Client: What is the target?

Consultant: It is subunit D of a bacterial V-type ATP synthase, part of the enzyme's central rotor. The site is a largely hydrophobic face formed by helices and neighbouring strands, with charged residues at its edges.

Client: These are the starting sequences.

Target: MGRKSWVKINIAATKTNLLKSKKLLSLTREGHALLDEKRRILINELTSVVHIVDKLQREVDIAMQGAYGLMDKTIVIMGRKRLEELSFSIDIKTSLSISERRIMGVSLPIINMNVKENPPYYSAYEVSFYVDEVIIRFKEILKLIIQLAEKKIALIRIAKEVQKTIRKVNALEKIYLPFYEDSVKYINDRLDEDSREAFSMLKLIKERISFVARHS

Minibinder, 63 residues: EIYKELISELEKIASGKKNDFSRKFARFLFDIFKKLLSEYSDSFTDEDIEVISEKFKSFLKFL

Computed backbone of the complex, before any changes:
């Protein structure tokens, strides 16, 4: 605090501040480019997952309508009591595991379900063919529902990260980049004005020295 | 977190089916949901659980 060096500190500190401001602007531009690329990649992934979810939802709807229709026919043919007796022999065994994958920092769950294939759940009558077919269709629906849930979770997680990334890109474009660009311009303009003032003062001093020498 | 209200609601839907065949499949679906929550609850946020429960509820109501 005890040093008076404003000529040296203004030149070195001002040029130093200009360089620091240019570095900050450059880093902000790099961050913007990275976030903009992240936005594009995540929007592409979001679009892909939306299509997969839409397809899976339609497959679930069709499979459910078909299975319910077949189940109604099976109930009519077998009667409620006989179907109840056969339902006790139905055993669907599943195993679940969850892993994850990452895309642009977003963790997405992968749900793996294995449905064990068992022999016919009851005796091989003509009526049992209908029950076997109903069971096969419901096993497929279970697999589709798990896939749909997985993709819906992925959709929501990706959509939230897209929203965050858009907000960050917008802030950089509308607030931080203009701020740093204006800061660099201000420092440049200030340095140019100081240089012009110093040059004008030097000319005035030279004029006075010349005048004094002539009237000597 | 156990999400007891969600589990209780889904169990009521699964138990209220009009025939044993629908009830059996609703029970299997409910058991899968319960297994996801009990064994893998740390893998899911509360929002994820709501998404999963809404799809399971929709399927259970259709059955």
């Amino acid at each position: 605090m005890g040093r008076k060096s404003w000529v040296k500190i203004n030149i070195a500190a001002t040029k130093t501040n200009l360089l620091k401001s240019k570095k900050l602007l450059s880093l902000t531009r790099e961050g913007h480019a990275l976030l903009d690329e992240k936005r594009r990649i995540l929007i592409n992934e979001l679009t892909s997952v939306v299509h997969i979810v839409d397809k899976l939802q339609r497959e679930v709807d069709i499979a459910m309508q078909g299975a319910y229709g077949l189940m109604d026919k099976t109930i009519v043919i077998m009667g409620r009591k006989r179907l109840e007796e056969l339902s006790f022999s139905i055993d669907i065994k599943t195993s679940l595991s969850i892993s994850e994958r990452r895309i642009m920092g977003v963790s997405l769950p992968i749900i793996n379900m294995n449905v064990k294939e068992n022999p016919p759940y009851y005796s091989a009558y003509e009526v049992s063919f209908y029950v076997d077919e109903v069971i096969i269709r419901f096993k497929e629906i279970l697999k589709l529902i798990i896939q749909l849930a997985e993709k819906k979770i992925a959709l929501i997680r990706i959509a939230k990260e897209v929203q965050k990334t858009i907000r960050k890109v917008n802030a950089l474009e509308k607030i931080y980049l203009p701020f740093y660009e204006d800061s660099v311009k201000y420092i440049n303009d200030r340095l140019d004005e100081d240089s012009r003032e110093a040059f004008s003062m030097l000319k005035l001093i030279k004029e006075r020295i010349s005048f004094v020498a002539r009237h000597s | 977190e156990i999400y007891k209200e969600l589990i209780s609601e889904l169990e009521k839907i699964a138990s209220g089916k009009k025939n044993d065949f629908s009830r059996k499949f609703a029970r299997f679906l409910f058991d899968i949901f319960k297994k996801l929550l009990s064994e893998y609850s740390d893998s899911f946020t509360d929002e994820d659980i709501e998404v999963i429960s809404e799809k399971f509820k929709s399927f259970l109501k259709f059955l």

Consultant: All the structures and outcomes here are computed from models of the interface, and none is measured. Each trial builds on the best design so far, the baseline, and is compared with it.

Client: Trial 1 is V51I, in the binder's third helix. What does it do?

Consultant: Val51 touches the target's Ile153. With isoleucine, the modelled interaction gets stronger, so this becomes the baseline. Ile51 also reaches Lys152 and Ile156, although binder Leu29 loses target Leu142. The extra carbon probably covers more of this nonpolar patch.

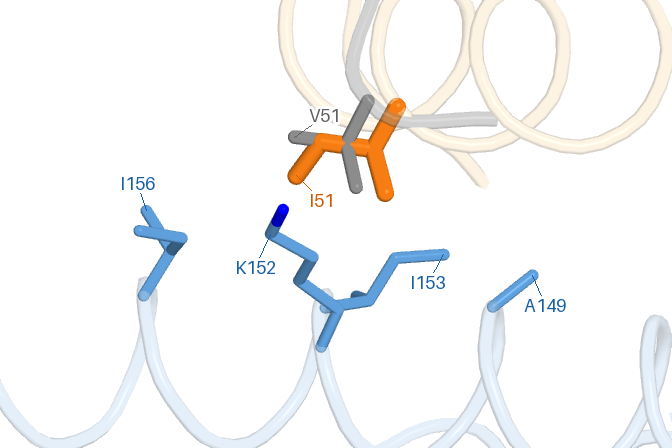
V51I beside target Lys152, Ile153 and Ile156, with the old side chain gray, the new one orange and target residues blue. Throughout, dashed lines are the polar contacts of just the one model drawn; a bond that most other predictions lack is treated as absent in the text.

Client: What about D20P, early in the second helix?

Consultant: Asp20 lies against the target's Glu84, pairing like charges. The variant scores above the baseline and is kept. Pro20 packs against Arg80, Leu83 and Glu84, and binder Arg23 gains a salt bridge to Glu84. Removing the repulsion probably helps, and proline often suits a helix's first turn.

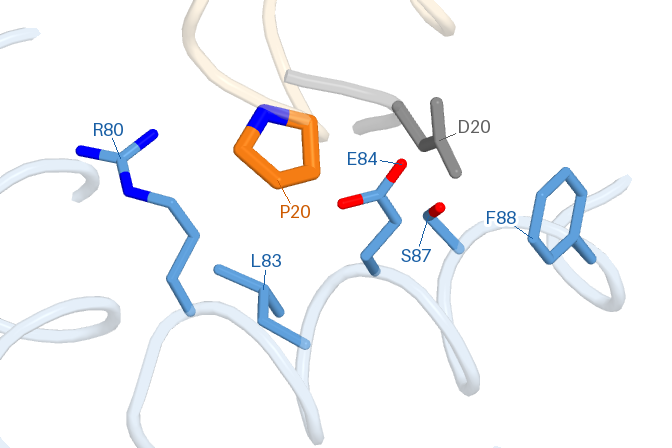
D20P with target Arg80, Leu83 and Glu84.

Client: And K24G, one turn along?

Consultant: Lys24 rests on the target's Ile90 and hydrogen-bonds to its backbone. Glycine is expected to reduce affinity, so lysine stays. Gly24 makes no lasting target contact, and its flexibility may also loosen the helix.

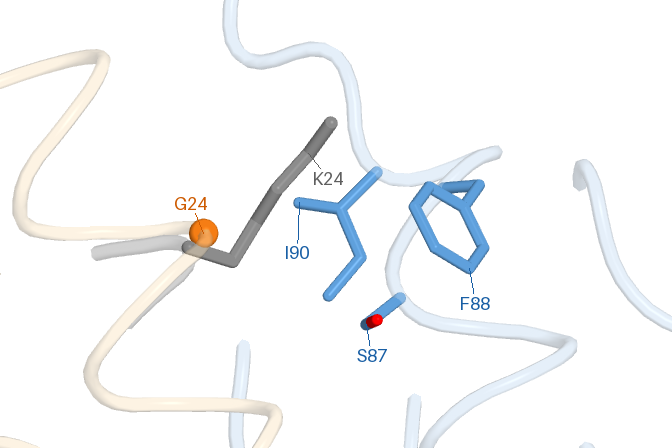
K24G near target Ser87, Phe88 and Ile90.

Client: Trial 4 is F44Y, in the loop between the second and third helices.

Consultant: Phe44 sits among the target's Ile98, Pro109, Ile111 and Ile153. Tyrosine scores far below the baseline and is dropped. The complex cannot be modelled reliably, so the new contacts are unknown. Plausibly this nonpolar pocket offers the hydroxyl neither room nor a partner.

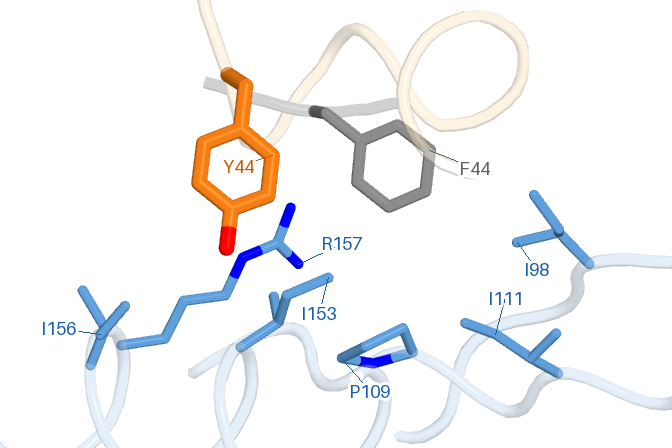
F44Y among target Ile98, Pro109, Ile111 and Ile153.

Client: How does F56Y fare, in the third helix?

Consultant: Phe56 lies on the target's Ile145 and Ile146. The modelled interaction becomes much weaker, and phenylalanine stays. No dependable arrangement emerges, but burying a polar group against two isoleucines is probably costly.

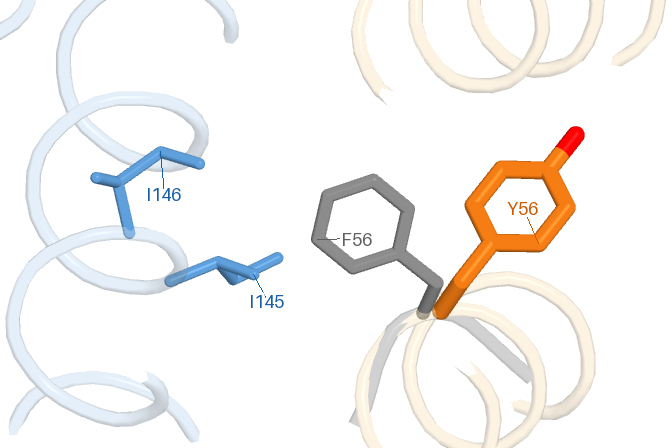
F56Y beside target Ile145 and Ile146.

Client: Trial 6 combines L36Y and F62Y.

Consultant: Leu36, in the second helix, touches the target's strand at Leu96. Phe62, in the third, touches Met64, Gln65 and Tyr68. The pair is far inferior by the score and is discarded. The binder's placement is uncertain, and either substitution could be responsible.

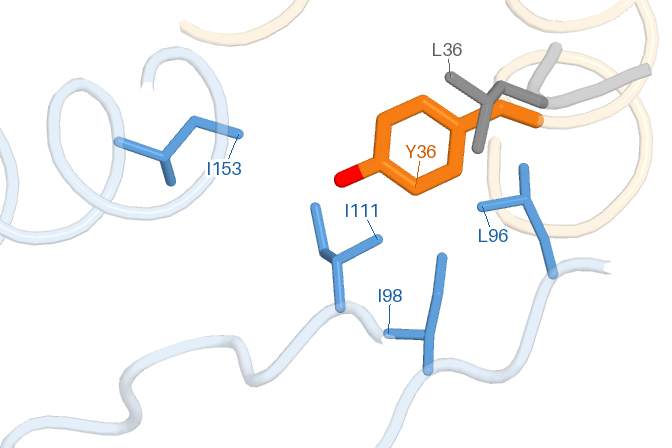
L36Y near target Leu96, Ile98 and Ile111.

Client: What happens with K24H and L36F together?

Consultant: Lys24 has its packing and backbone hydrogen bond at target Ile90, while Leu36 meets Leu96. This pair is expected to reduce affinity sharply and is not kept. His24 retains the hydrogen bond but loses the packing, and Phe36 adds Ile98 and Ile146. Binder Phe21 and Phe25 lose target Thr74 and Val134, respectively. Those changes hardly explain so large a drop. A ring at 36 may crowd the interface, but neither trial isolates it.

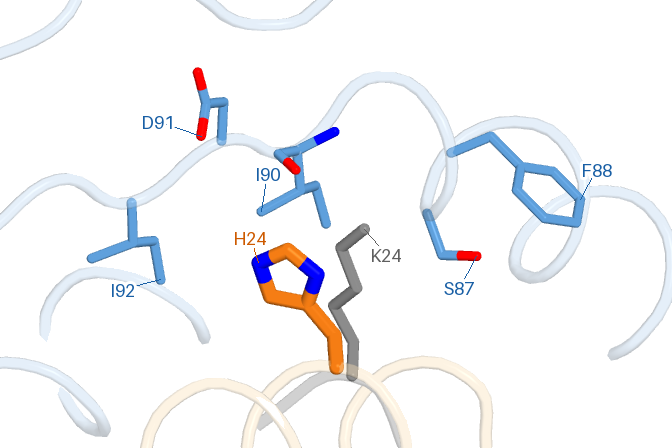
K24H beside target Ile90, Asp91 and Ile92.

Client: Trial 8 is F25I, in the second helix.

Consultant: Phe25 spans the target's Ile92, Val134, Ile135 and Phe138. Isoleucine scores below the baseline, so it is set aside. Ile25 reaches only Phe138, and the salt bridge from binder Arg23 to target Glu84 disappears. Reduced coverage may contribute, as may isoleucine's branching close to the helix backbone.

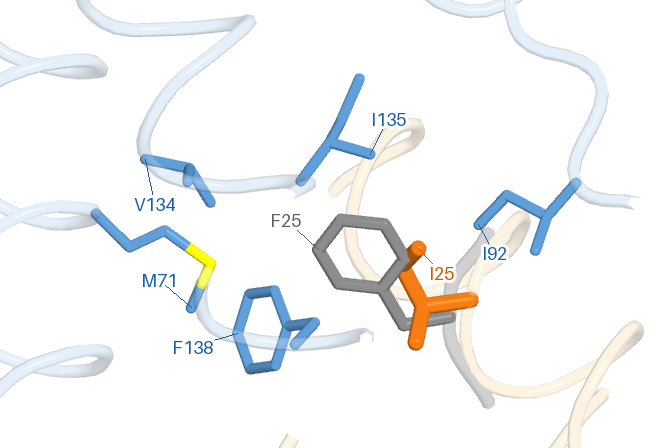
F25I with target Ile92, Val134, Ile135 and Phe138.

Client: What about F21E, Y40S, K55Y and F56M at once?

Consultant: In the second helix, Phe21 occupies a pocket including the target's Met71, Leu83, Ile90 and Val134, while Tyr40 covers Leu96 to Ile98 and hydrogen-bonds to the Leu96 backbone. In the third, Lys55 hydrogen-bonds to target Gln57, touches Leu148 and lies near Lys152, and Phe56 meets Ile145 and Ile146.

The modelled interaction gets far weaker, and the baseline stands. There is no trustworthy structure to inspect. A charge in the nonpolar pocket and the loss of the ring at 40 are both suspects, but the four effects cannot be separated.

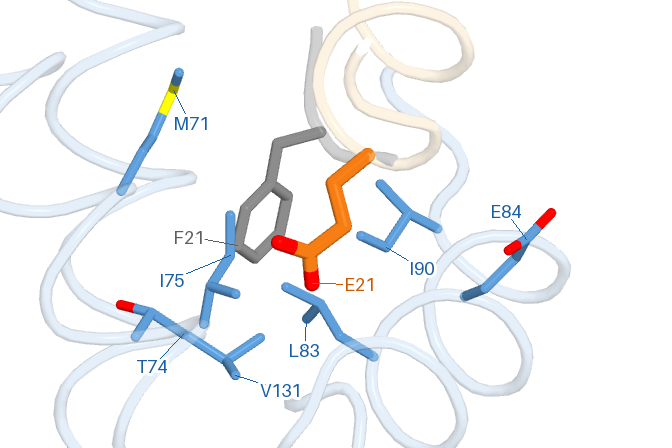
F21E, laid onto the earlier design's pose, among target Met71, Leu83, Ile90 and Val131.

Client: Trial 10 pairs K18Q with F21Y.

Consultant: Lys18, in the loop before the second helix, only grazes the target's Arg80, and Phe21 fills the pocket just described. The variant scores far below the baseline and is dropped. Gln18 has no persistent contact. Tyr21 keeps Met71, Leu83, Ile90 and Val131 but loses Thr74 and Val134. Since Lys18 touches so little, a poorly accommodated hydroxyl is the likelier cause, though that is an inference.

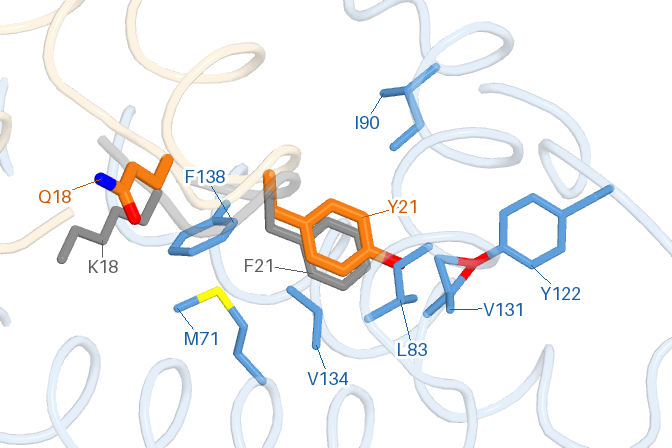
F21Y and K18Q, with target Met71, Leu83, Ile90, Val131 and Val134.

Client: And two charge reversals, K35E and K55E?

Consultant: Lys35, in the second helix, touches the target's Leu96. Lys55 contacts Gln57 and Leu148, close to the like charge of Lys152. Together the substitutions are expected to enhance affinity, and both enter the baseline. Glu35 still touches Leu96. Glu55 gives up Gln57 but packs against Leu148, Ala149 and Lys152, forming a salt bridge with that lysine. Relief of the repulsion is a plausible reason, although Glu35 may contribute.

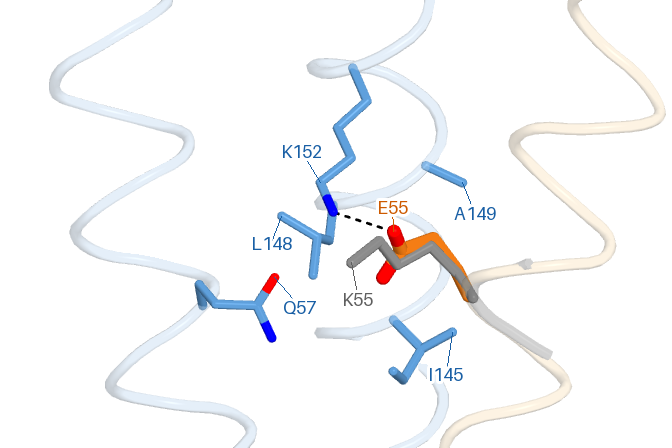
K55E with target Gln57, Leu148, Ala149 and Lys152.

Client: Trial 12 changes the second helix with F21L, R23H, F25L and Y40W.

Consultant: Phe21 is in its pocket, and Arg23 pairs with the target's Glu84 while sitting near Arg80. Phe25 touches Met71, Ile92, Val134 and Phe138, and Tyr40 contacts Leu96 and Ile98. The combination is superior by the score, so all four carry forward.

Leu21 retains Met71, Leu83, Val131 and Val134, and its backbone hydrogen-bonds to Ser87. His23 leaves the interface, and Leu25 touches only Phe138. Trp40 loses tyrosine's hydrogen bond but covers Leu96, Ser97 and Ile98. Binder Asn19 and Ser22 gain contacts with target Met71, so the smaller side chains may let this end settle closer. No single substitution can be credited. Leu25 has as little reach as Ile25, so lost coverage alone may not explain trial 8.

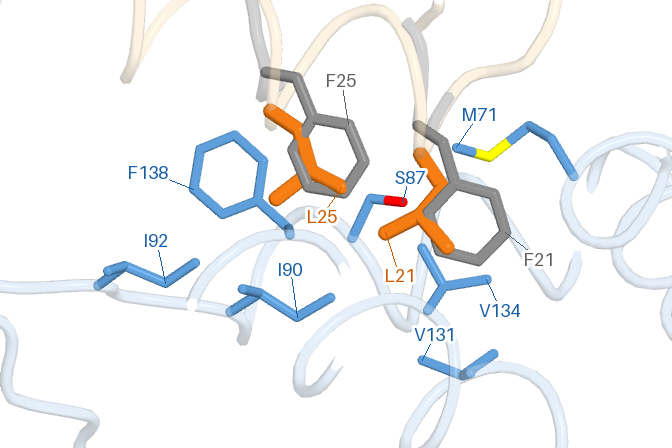
F21L and F25L among target Met71, Ser87, Val131, Val134 and Phe138.

Client: What does E47D do, early in the third helix?

Consultant: Glu47 forms a salt bridge with the target's Lys160. Aspartate scores about level with the baseline, which keeps glutamate. The bridge survives, though a few contacts elsewhere lapse, suggesting that either acid can reach.

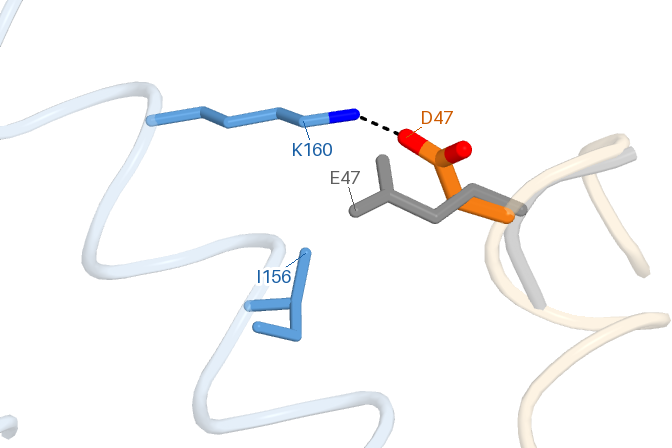
E47D near target Ile156 and Lys160.

Client: And E55I?

Consultant: Glu55 touches the target's Leu148 and Ala149 and pairs with Lys152. The modelled interaction is essentially unchanged, and Glu55 stays. Isoleucine lacks the salt bridge but packs against Ile145, Leu148 and Ala149, which may compensate. Avoiding a positive charge here could matter more than making the bridge.

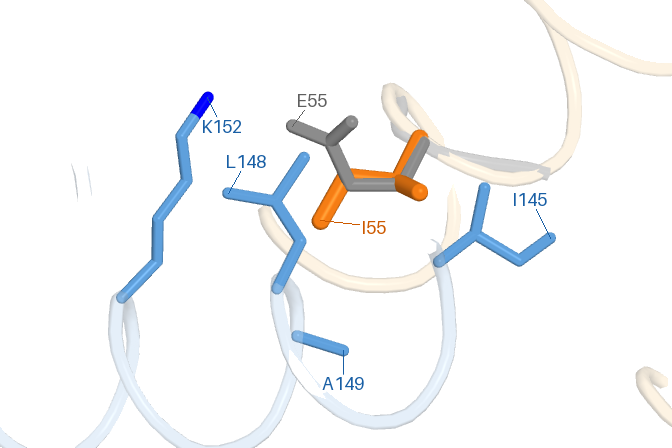
E55I with target Ile145, Leu148, Ala149 and Lys152.

Client: Trial 15 brings N19M, W40Y, S43N and F59L.

Consultant: Asn19, in the loop before the second helix, hydrogen-bonds to the target's Thr74 and Met71 backbone. Trp40 covers the strand, and Ser43 touches Ile98 while its backbone hydrogen-bonds to Arg157. Phe59, in the third helix, contacts Met64, Phe138, Ile141, Leu142 and Ile145.

The set is far inferior by the score and is discarded. Met19 touches Ile75 without either hydrogen bond, Asn43 only brushes its partners, and Leu59 loses Leu142. Tyr40 regains its bond to the Leu96 backbone but loses Ser97. Several small losses probably add up.

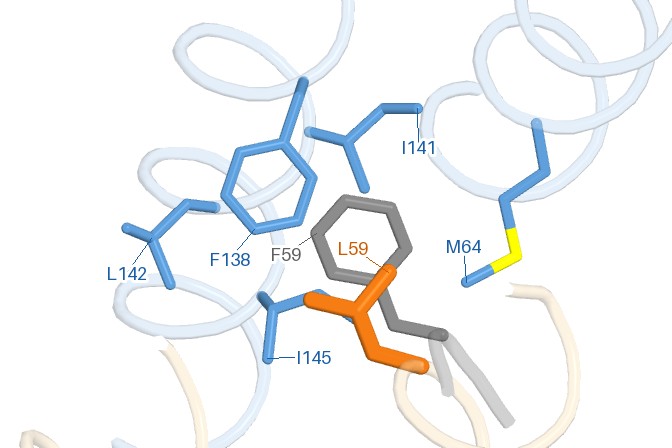
F59L among target Met64, Phe138, Ile141, Leu142 and Ile145.

Client: What about I13K, K24F, F28P and W40A?

Consultant: Ile13, in the first helix, has no regular target contact. In the second, Lys24 now touches the target's Ser87, Phe28 covers Ile90 to Ile92, and Trp40 covers Leu96 to Ile98. The variant is expected to reduce affinity greatly and is not adopted.

The binder shifts, with Phe24 entering the patch around Met71, Val134 and Phe138, and Pro28 touching Ile92 and Leu142. Lys13 and Ala40 make no stable contact, and Asn19 loses its hold on Met71. A mid-helix proline and an uncovered strand could both hurt, but their shares are unknown.

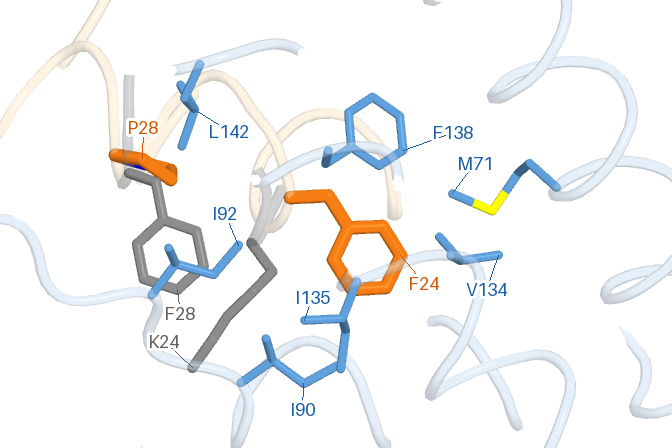
K24F and F28P, with the old binder laid onto the new pose, near target Met71, Ile90, Ile92 and Phe138.

Client: Which design is best overall?

Consultant: The one from trial 12, carrying D20P, F21L, R23H, F25L, K35E, Y40W, V51I and K55E. It scores far above the start, and its interface is confidently predicted.

Its sequence: EIYKELISELEKIASGKKNPLSHKLARFLFDIFKELLSEWSDSFTDEDIEIISEEFKSFLKFL

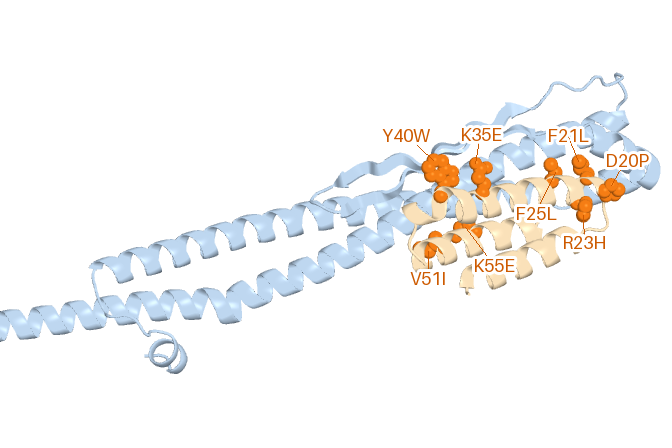
The whole final complex, with the target pale blue, the binder pale orange and side chains that differ from the start as orange spheres.

Client: So what does this target want from a binder?

Consultant: The predictions favor nonpolar side chains along the second and third helices and the loop joining them. Binder Leu21 and Leu25 serve the patch around target Met71, Val134 and Phe138, while Phe28 and Trp40 cover the stretch from Ile90 to Ile98. Phe44, Ile51, Phe56 and Phe59 carry the packing toward target Ile153, Ile145 and Phe138.

At the edges, they favor binder Pro20 beside target Glu84, Asn19 for hydrogen bonds, and acids at 47 and 48 facing target Lys160 and Arg157. Position 55 takes glutamate or isoleucine.

They disfavor tyrosine at 44 or 56, glycine at 24 and isoleucine at 25, and like charges across the interface appear best avoided. With less certainty, because these come only in combinations, they also argue against polar groups at 21, rings at 36, proline at 28 and small residues at 40.